The target was a SnoaL-like protein from Chloroflexota.

Target sequence: MHSSHDLIERFWQTMSERRFEDLAVFLHDDFTCEWPQTRERIRGKENYIAVNANYPGEWTITIHRILASENEAVTLCTMAFQGQQETAISFFELRDSLIVKEVDYWPEPYTAPDWRAQWVEIMK

Starting antibody Fv, with VH and VL each numbered sequentially: VH: QVQLVQSGAEVKKPGSSVKVSCKASGGDSDDLKYSWVRQAPGQGLEWMGGIYPFLDIANYAQKFQGRVTITADESSAYMELSSLRSEDTAVYYCATNEYKTTASGKMYWGQGTLVTVSS VL: DIQMTQSPSTLSASVGDRVTITCRASQNVVNFVAWYQQKPGKAPNLLIYKASNLQTGVPSRFSGSGSGTEFTLTISSLQPDDLATYYCQQRLVLKTFGQGTKVEVK

Predicted starting complex, target first:
């Protein structure tokens, strides 16, 4: 039995390798995925796999952080394709050592506003 | 590159259980994903269930829920079928893919294990 | 849960004929369909994966097509060695097989 950290790490590795039919082994029968920014919900592992298999572009995934407890996890990932990068922050709930819920956010970068410039520095 | 060797044929009485083993050689054992498939005489292939040993969690076809248990250790998978009846007479196959190395469908099959259920 | 329905159940054809076997899924399985050949007394052999990809070592007369719910295995010129039963399998969830198609040579 591997930790929830190891489960989530292998889940993202499977996704990054584009082995979408193999995602099912990580997912609970009651699985859902929510996208609050678009108000979308995916019900079931079949629909989740189909959405990811049909996702435009051959995006690769880099895992920057996994923070995991016994039955929850949060990940910070970068998705890259042809010089473009998107950040993904994903929340996971686990049940019976399987992922039962995922919630994804894709924060977009924006230009630092001038009003606080005296108190910050710009990172590379 | 992976070779699967199954345990030998068995003759069982109705109501009993059978446990078939499948030993893998070659490949990384936690990189394998196993399926169990059976075929009754003159009939088609029937997927029973599978296990990914990394997770140690099996899934099962609805038809076999409650009667089948699939387990794995470092180099082997096991399928146990309980409450046997004559309809369970079949050849039982294990099959596997290397989990991390391919979406290519490369697949390895065991030689099959005949289980005969008769009084 | 996902049912795979093959047709025909039995097919008789002459050497050199083009043979087509179809498989219909009860729901969308994208392209996660495999095709297998099985000869009597032997384990199945993988022919096609992901609907259309030819497995290494399989003769080029075999091809697969389809997506979503309808899939086809084609043998462009039937050979005597192709006498076998053929199965489709969806590999999206629970790996369900079709009921099989027995191919006989006239």

All structures and binding effects described here, however plausible, were computed rather than measured.

## Design 1: CDR-H2 and CDR-H3

With VH Y52R, F54Q, I57L and Y99H, the antibody was predicted to bind far more weakly than the starting design, which remained the baseline. VH Tyr52 and Phe54 had both contacted target Arg10, while VH Tyr99 had hydrogen-bonded to target Thr14, Arg19 and Asp22. The variant could not be placed reliably, but removing three aromatic contacts and adding a positive charge near target Arg10 were plausible causes.

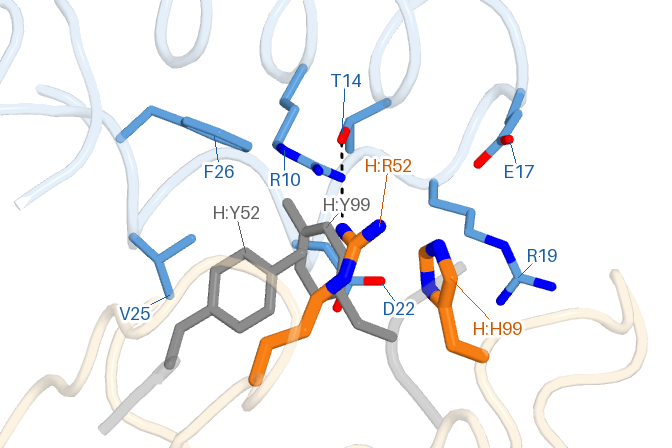
VH Y99H and Y52R near target Arg10, Arg19, Asp22 and Phe26, with old side chains gray, new ones orange and target residues blue. Here and below, any dashes link polar atoms that lie close in one sampled model; the text goes by what most predictions agree on, which may be fewer bonds.

## Design 2: VH 54 and VL 92

VH F54D with VL L92F was predicted to leave binding about the same, and neither was kept. VH Asp54 exchanged ring packing for a salt bridge to target Arg10, but VH Tyr52 lost its hydrogen bond to that arginine, perhaps cancelling the gain. VL Phe92 lay against target Glu46 and Ile49, as the leucine had.

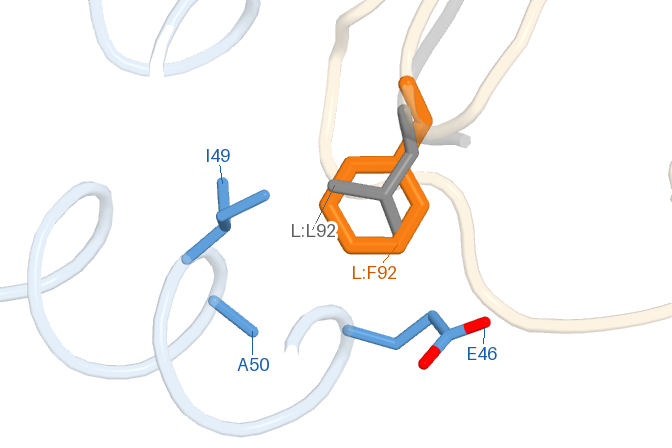
VL L92F beside target Glu46, Ile49 and Ala50.

## Design 3: VH 100 and VL 32

The replacements VH K100E and VL F32L were predicted to boost binding and entered the baseline. VH Lys100 had sat near the similarly charged target Arg10. The glutamate instead rested against target Arg19, although near the acidic Glu21, and VH Asp31 gained a salt bridge to target Arg10. The smaller VL Leu32 kept contact with target Glu21 and traded Ala53 for Phe20. Relief of repulsion, a better fit or both may have contributed.

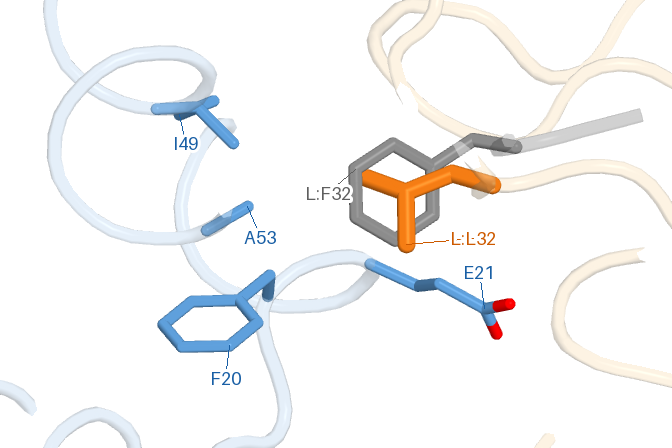
VL F32L among target Phe20, Glu21, Ile49 and Ala53.

## Design 4: VL 32 and 91

A design carrying VL L32S and R91H was predicted to bind far worse and was set aside. In the baseline, VL Leu32 touched target Phe20 and VL Arg91 formed a salt bridge with target Glu21. No dependable complex emerged, though serine offers little nonpolar surface and a short, mostly neutral histidine would probably forfeit the bridge.

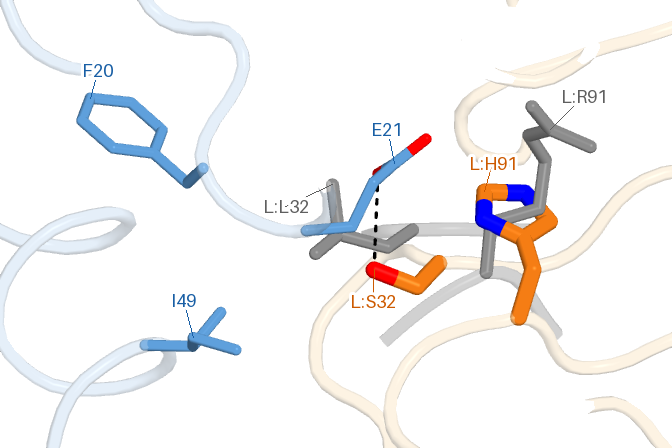
VL L32S and R91H with target Phe20, Glu21 and Ile49.

## Design 5: VH 52 and 99

Together, VH Y52L and Y99V were predicted to diminish binding, so the baseline stood. VH Leu52 still reached target Phe26 but lost the contact with Val25 and the hydrogen bond to Arg10. VH Val99 leaned on target Arg19 and no longer hydrogen-bonded to Glu21. Purely aliphatic side chains seemed ill suited to this partly charged surface.

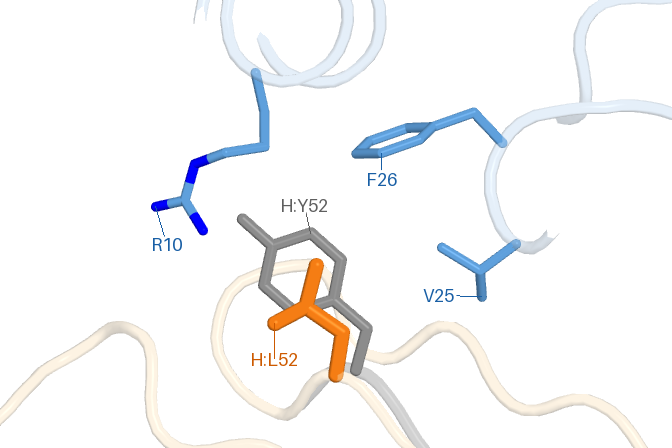
VH Y52L near target Arg10, Val25 and Phe26.

## Design 6: CDR-H3, CDR-L1 and CDR-L3

Combining VH N97R and T102S with VL N31Y and K95R gave a design predicted to bind more tightly, and it became the baseline. VH Arg97 formed a salt bridge with target Glu21, whereas the asparagine had only grazed Asp22. VL Arg95 retained the lysine's hydrogen bond to the target Glu21 backbone and added a bridge to Asp22. VL Tyr31 made new packing and a backbone hydrogen bond at target Ala53, while VH Ser102 made only marginal contact. Pairing both target acids with positive charges was a likely, though unisolated, benefit.

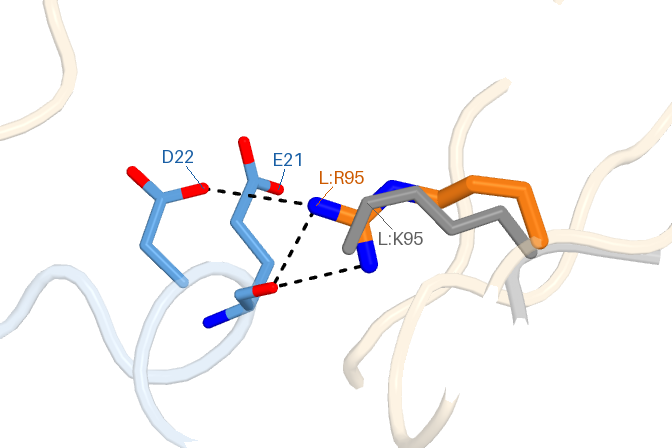
VL K95R beside target Glu21 and Asp22.

## Design 7: CDR-H1, CDR-H3 and CDR-L3

VH D31E, Y99F and M107E, together with VL R91K, were predicted to diminish binding and were dropped. VH Glu31 preserved the bridge to target Arg10, and VH position 107 had no stable contact in either form. The clearest losses lay at target Glu21: VH Phe99 lacked the hydroxyl for its hydrogen bond, and the shorter VL Lys91 touched it without forming a salt bridge.

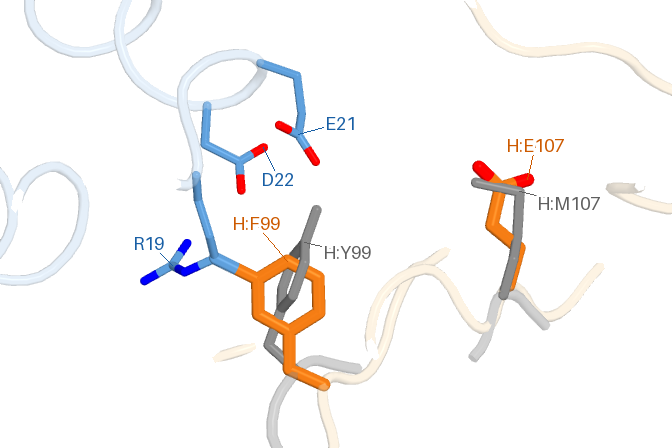
VH Y99F and M107E with target Arg19, Glu21 and Asp22.

## Design 8: VH 54 and VL 27

Predicted binding was essentially unchanged by VH F54E and VL Q27N, and the baseline was retained. VH Glu54 bridged to target Arg10, and VL Asn27 hydrogen-bonded to target Glu46. However, VH Asp31 and Tyr52 both lost their bonds to target Arg10. As in design 2, an acid at VH 54 appeared to displace existing partners of that arginine.

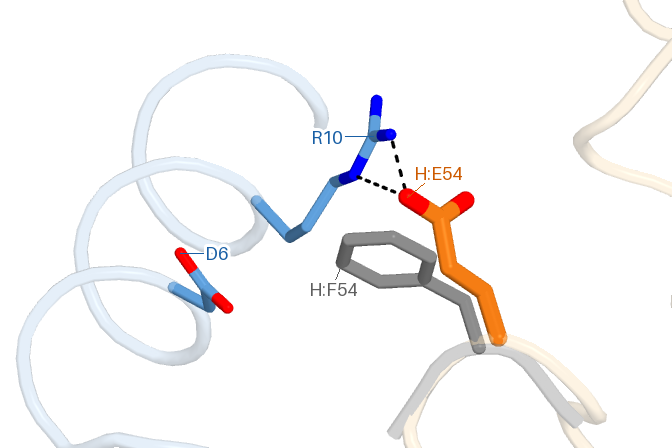
VH F54E near target Asp6 and Arg10.

## Design 9: VH 97 and VL 95

The antibody was predicted to bind more weakly with VH R97I and VL R95G, which were not carried forward. Neither new residue held a stable contact, so the arginines' salt bridges to target Glu21 and Asp22 disappeared. VH Lys33 picked up a bridge to target Asp22, apparently too little to compensate.

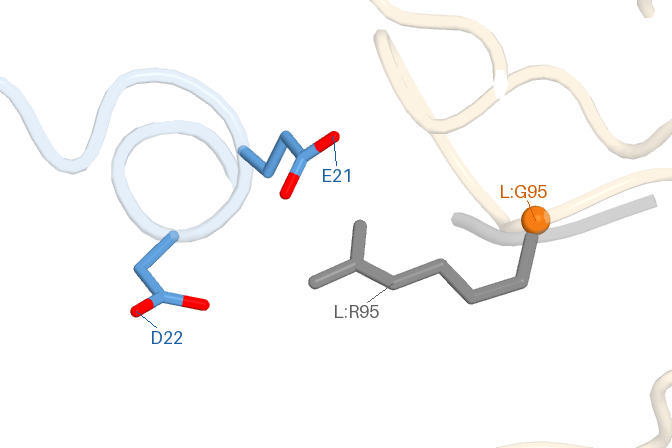
VL R95G with target Glu21 and Asp22.

## Design 10: VH 33 and 55

VH K33Y and L55Q produced a design predicted to bind worse, leaving the baseline in place. VH Tyr33 contacted target Val25, whereas the lysine had touched Asp22 and lain near Arg19. VH Gln55 kept target Leu7 and Phe26 and hydrogen-bonded to the Val25 backbone, but lost His2 and Asp6. A polar amide may have suited this hydrophobic patch less well than leucine.

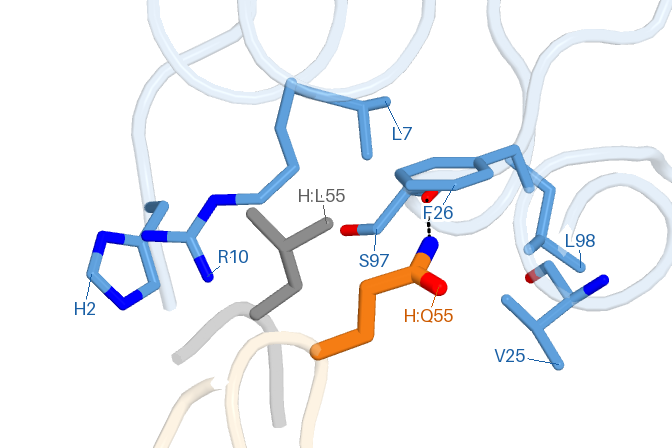
VH L55Q among target His2, Leu7, Val25 and Phe26.

## Design 11: Charges at VH 33 and 55

The pair VH K33R and L55D was also predicted to diminish binding and was discarded. VH Arg33 gained a salt bridge and a backbone hydrogen bond at target Asp22, although it remained near Arg19. VH Asp55 lost all of the leucine's packing and merely brushed target Val25, a loss that probably outweighed the new bonds.

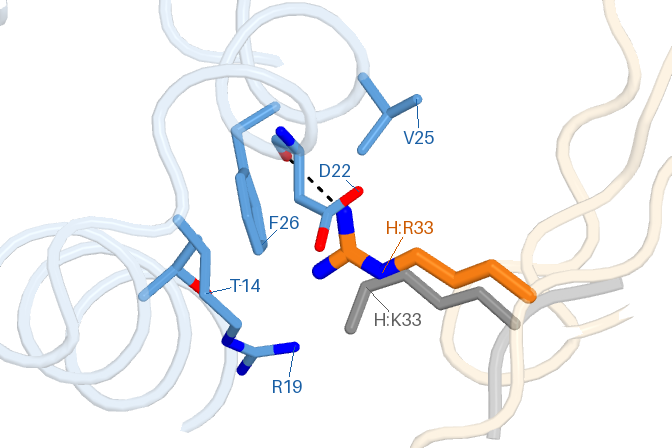
VH K33R near target Thr14, Arg19 and Asp22.

## Design 12: VL 32 and 95

With two starting residues restored by VL L32F and R95K, the design was predicted to bind far more weakly and was not adopted. VL Phe32 touched more of the target, adding Glu21, Ile49 and Ala53, yet VL Arg91 lost its bridge to target Glu21. VL Lys95 also gave up the bonds to target Glu21 and Asp22. The larger ring may have crowded this charged network.

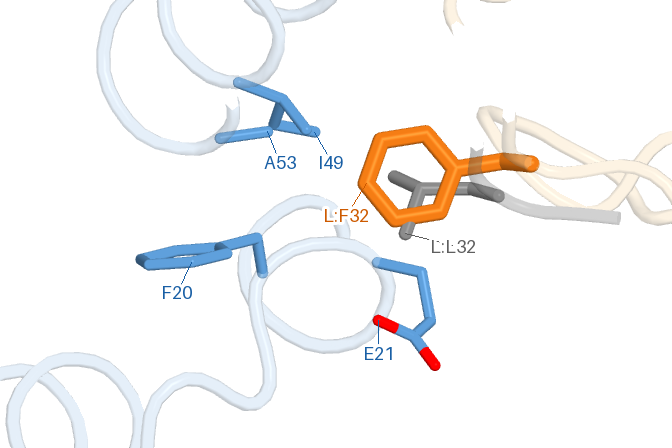
VL L32F among target Phe20, Glu21, Ile49 and Ala53.

## Design 13: VH 55 and VL 30

A design with VH L55T and VL V30G was predicted to bind far worse, and the baseline held. VH Leu55 had covered target His2, Asp6, Leu7 and Phe26, and VL Val30 had rested on target Ala50. The variant's placement was uncertain, so lost nonpolar packing at both sites could only be inferred.

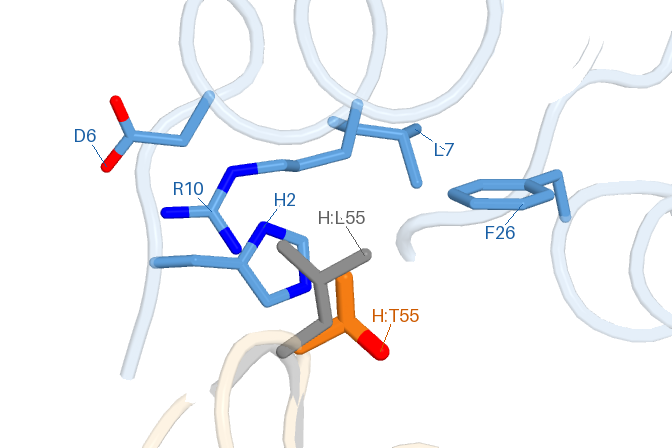
VH L55T, laid onto the baseline's pose, near target His2, Asp6, Leu7 and Phe26.

## Design 14: VH 56 and 102

VH D56H and S102R made no appreciable difference to predicted binding and were not retained. VH His56 only skimmed target Met1 and His2, where the aspartate had made no stable contact. VH Arg102 reached further than serine, hydrogen-bonding to the target Ser16 backbone and lying against Arg18, whose like charge may have offset the gain.

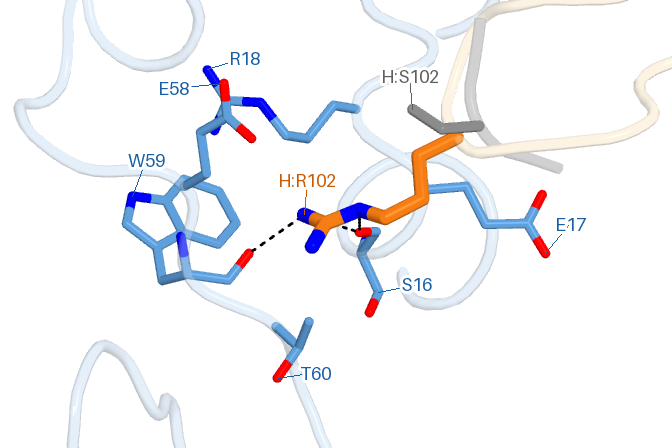
VH S102R beside target Ser16, Glu17 and Arg18.

## Design 15: VH 97 and VL 92

With VH R97K and VL L92I, the antibody was predicted to bind better and became the baseline. VH Lys97 preserved the bridge to target Glu21, VL Ile92 kept target Ile49 but released Glu46, and VH Tyr99 gained packing against target Asp22. These modest shifts did not clearly explain the improvement.

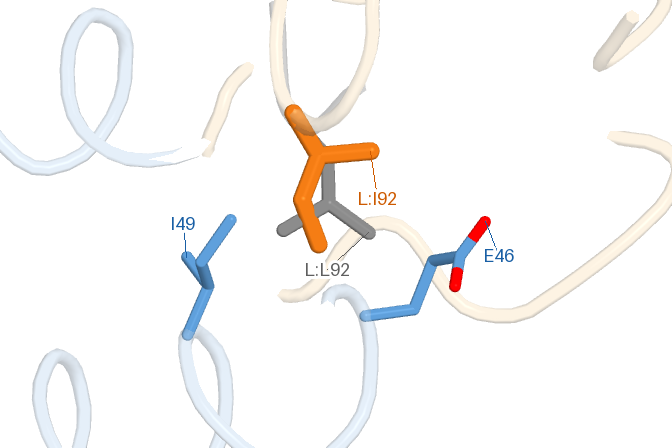
VL L92I beside target Glu46 and Ile49.

## What the predictions favored

Design 15 was the best overall and was predicted to bind far more tightly than the start, with a confidently modelled interface. It carried VH N97K, K100E and T102S, and VL N31Y, F32L, L92I and K95R.

Final sequence: VH: QVQLVQSGAEVKKPGSSVKVSCKASGGDSDDLKYSWVRQAPGQGLEWMGGIYPFLDIANYAQKFQGRVTITADESSAYMELSSLRSEDTAVYYCATKEYETSASGKMYWGQGTLVTVSS VL: DIQMTQSPSTLSASVGDRVTITCRASQNVVYLVAWYQQKPGKAPNLLIYKASNLQTGVPSRFSGSGSGTEFTLTISSLQPDDLATYYCQQRIVLRTFGQGTKVEVK

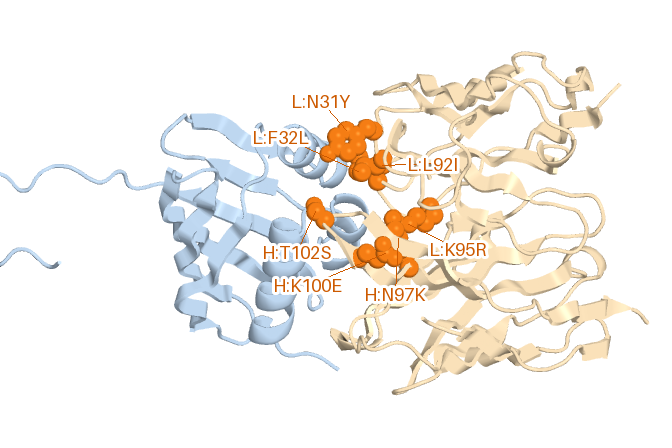
The final complex, with the target pale blue, the binder pale orange and side chains that differ from the start as orange spheres.

Because replacements always came in groups, preferences at single positions remained inferences. The predictions favored surrounding target Glu21 and Asp22 with positive charges and hydrogen-bond donors: lysine or arginine at VH 97, arginine at VL 91 and 95, and tyrosine at VH 99. Around target Arg10 they favored VH Asp31 and Tyr52, with no positive charge at VH 100, while an extra acid at VH 54 brought no evident gain.

Nonpolar contacts completed the favored interface: VH Leu55 on target Leu7 and Phe26, VL Leu32 on target Phe20, and VL Ile92, Val30 and Tyr31 on target Ile49, Ala50 and Ala53, respectively. The predictions argued against polar residues at VH 55, serine or phenylalanine at VL 32, removal of the tyrosines at VH 52 and 99, and sacrificing the salt bridges to target Glu21 and Asp22.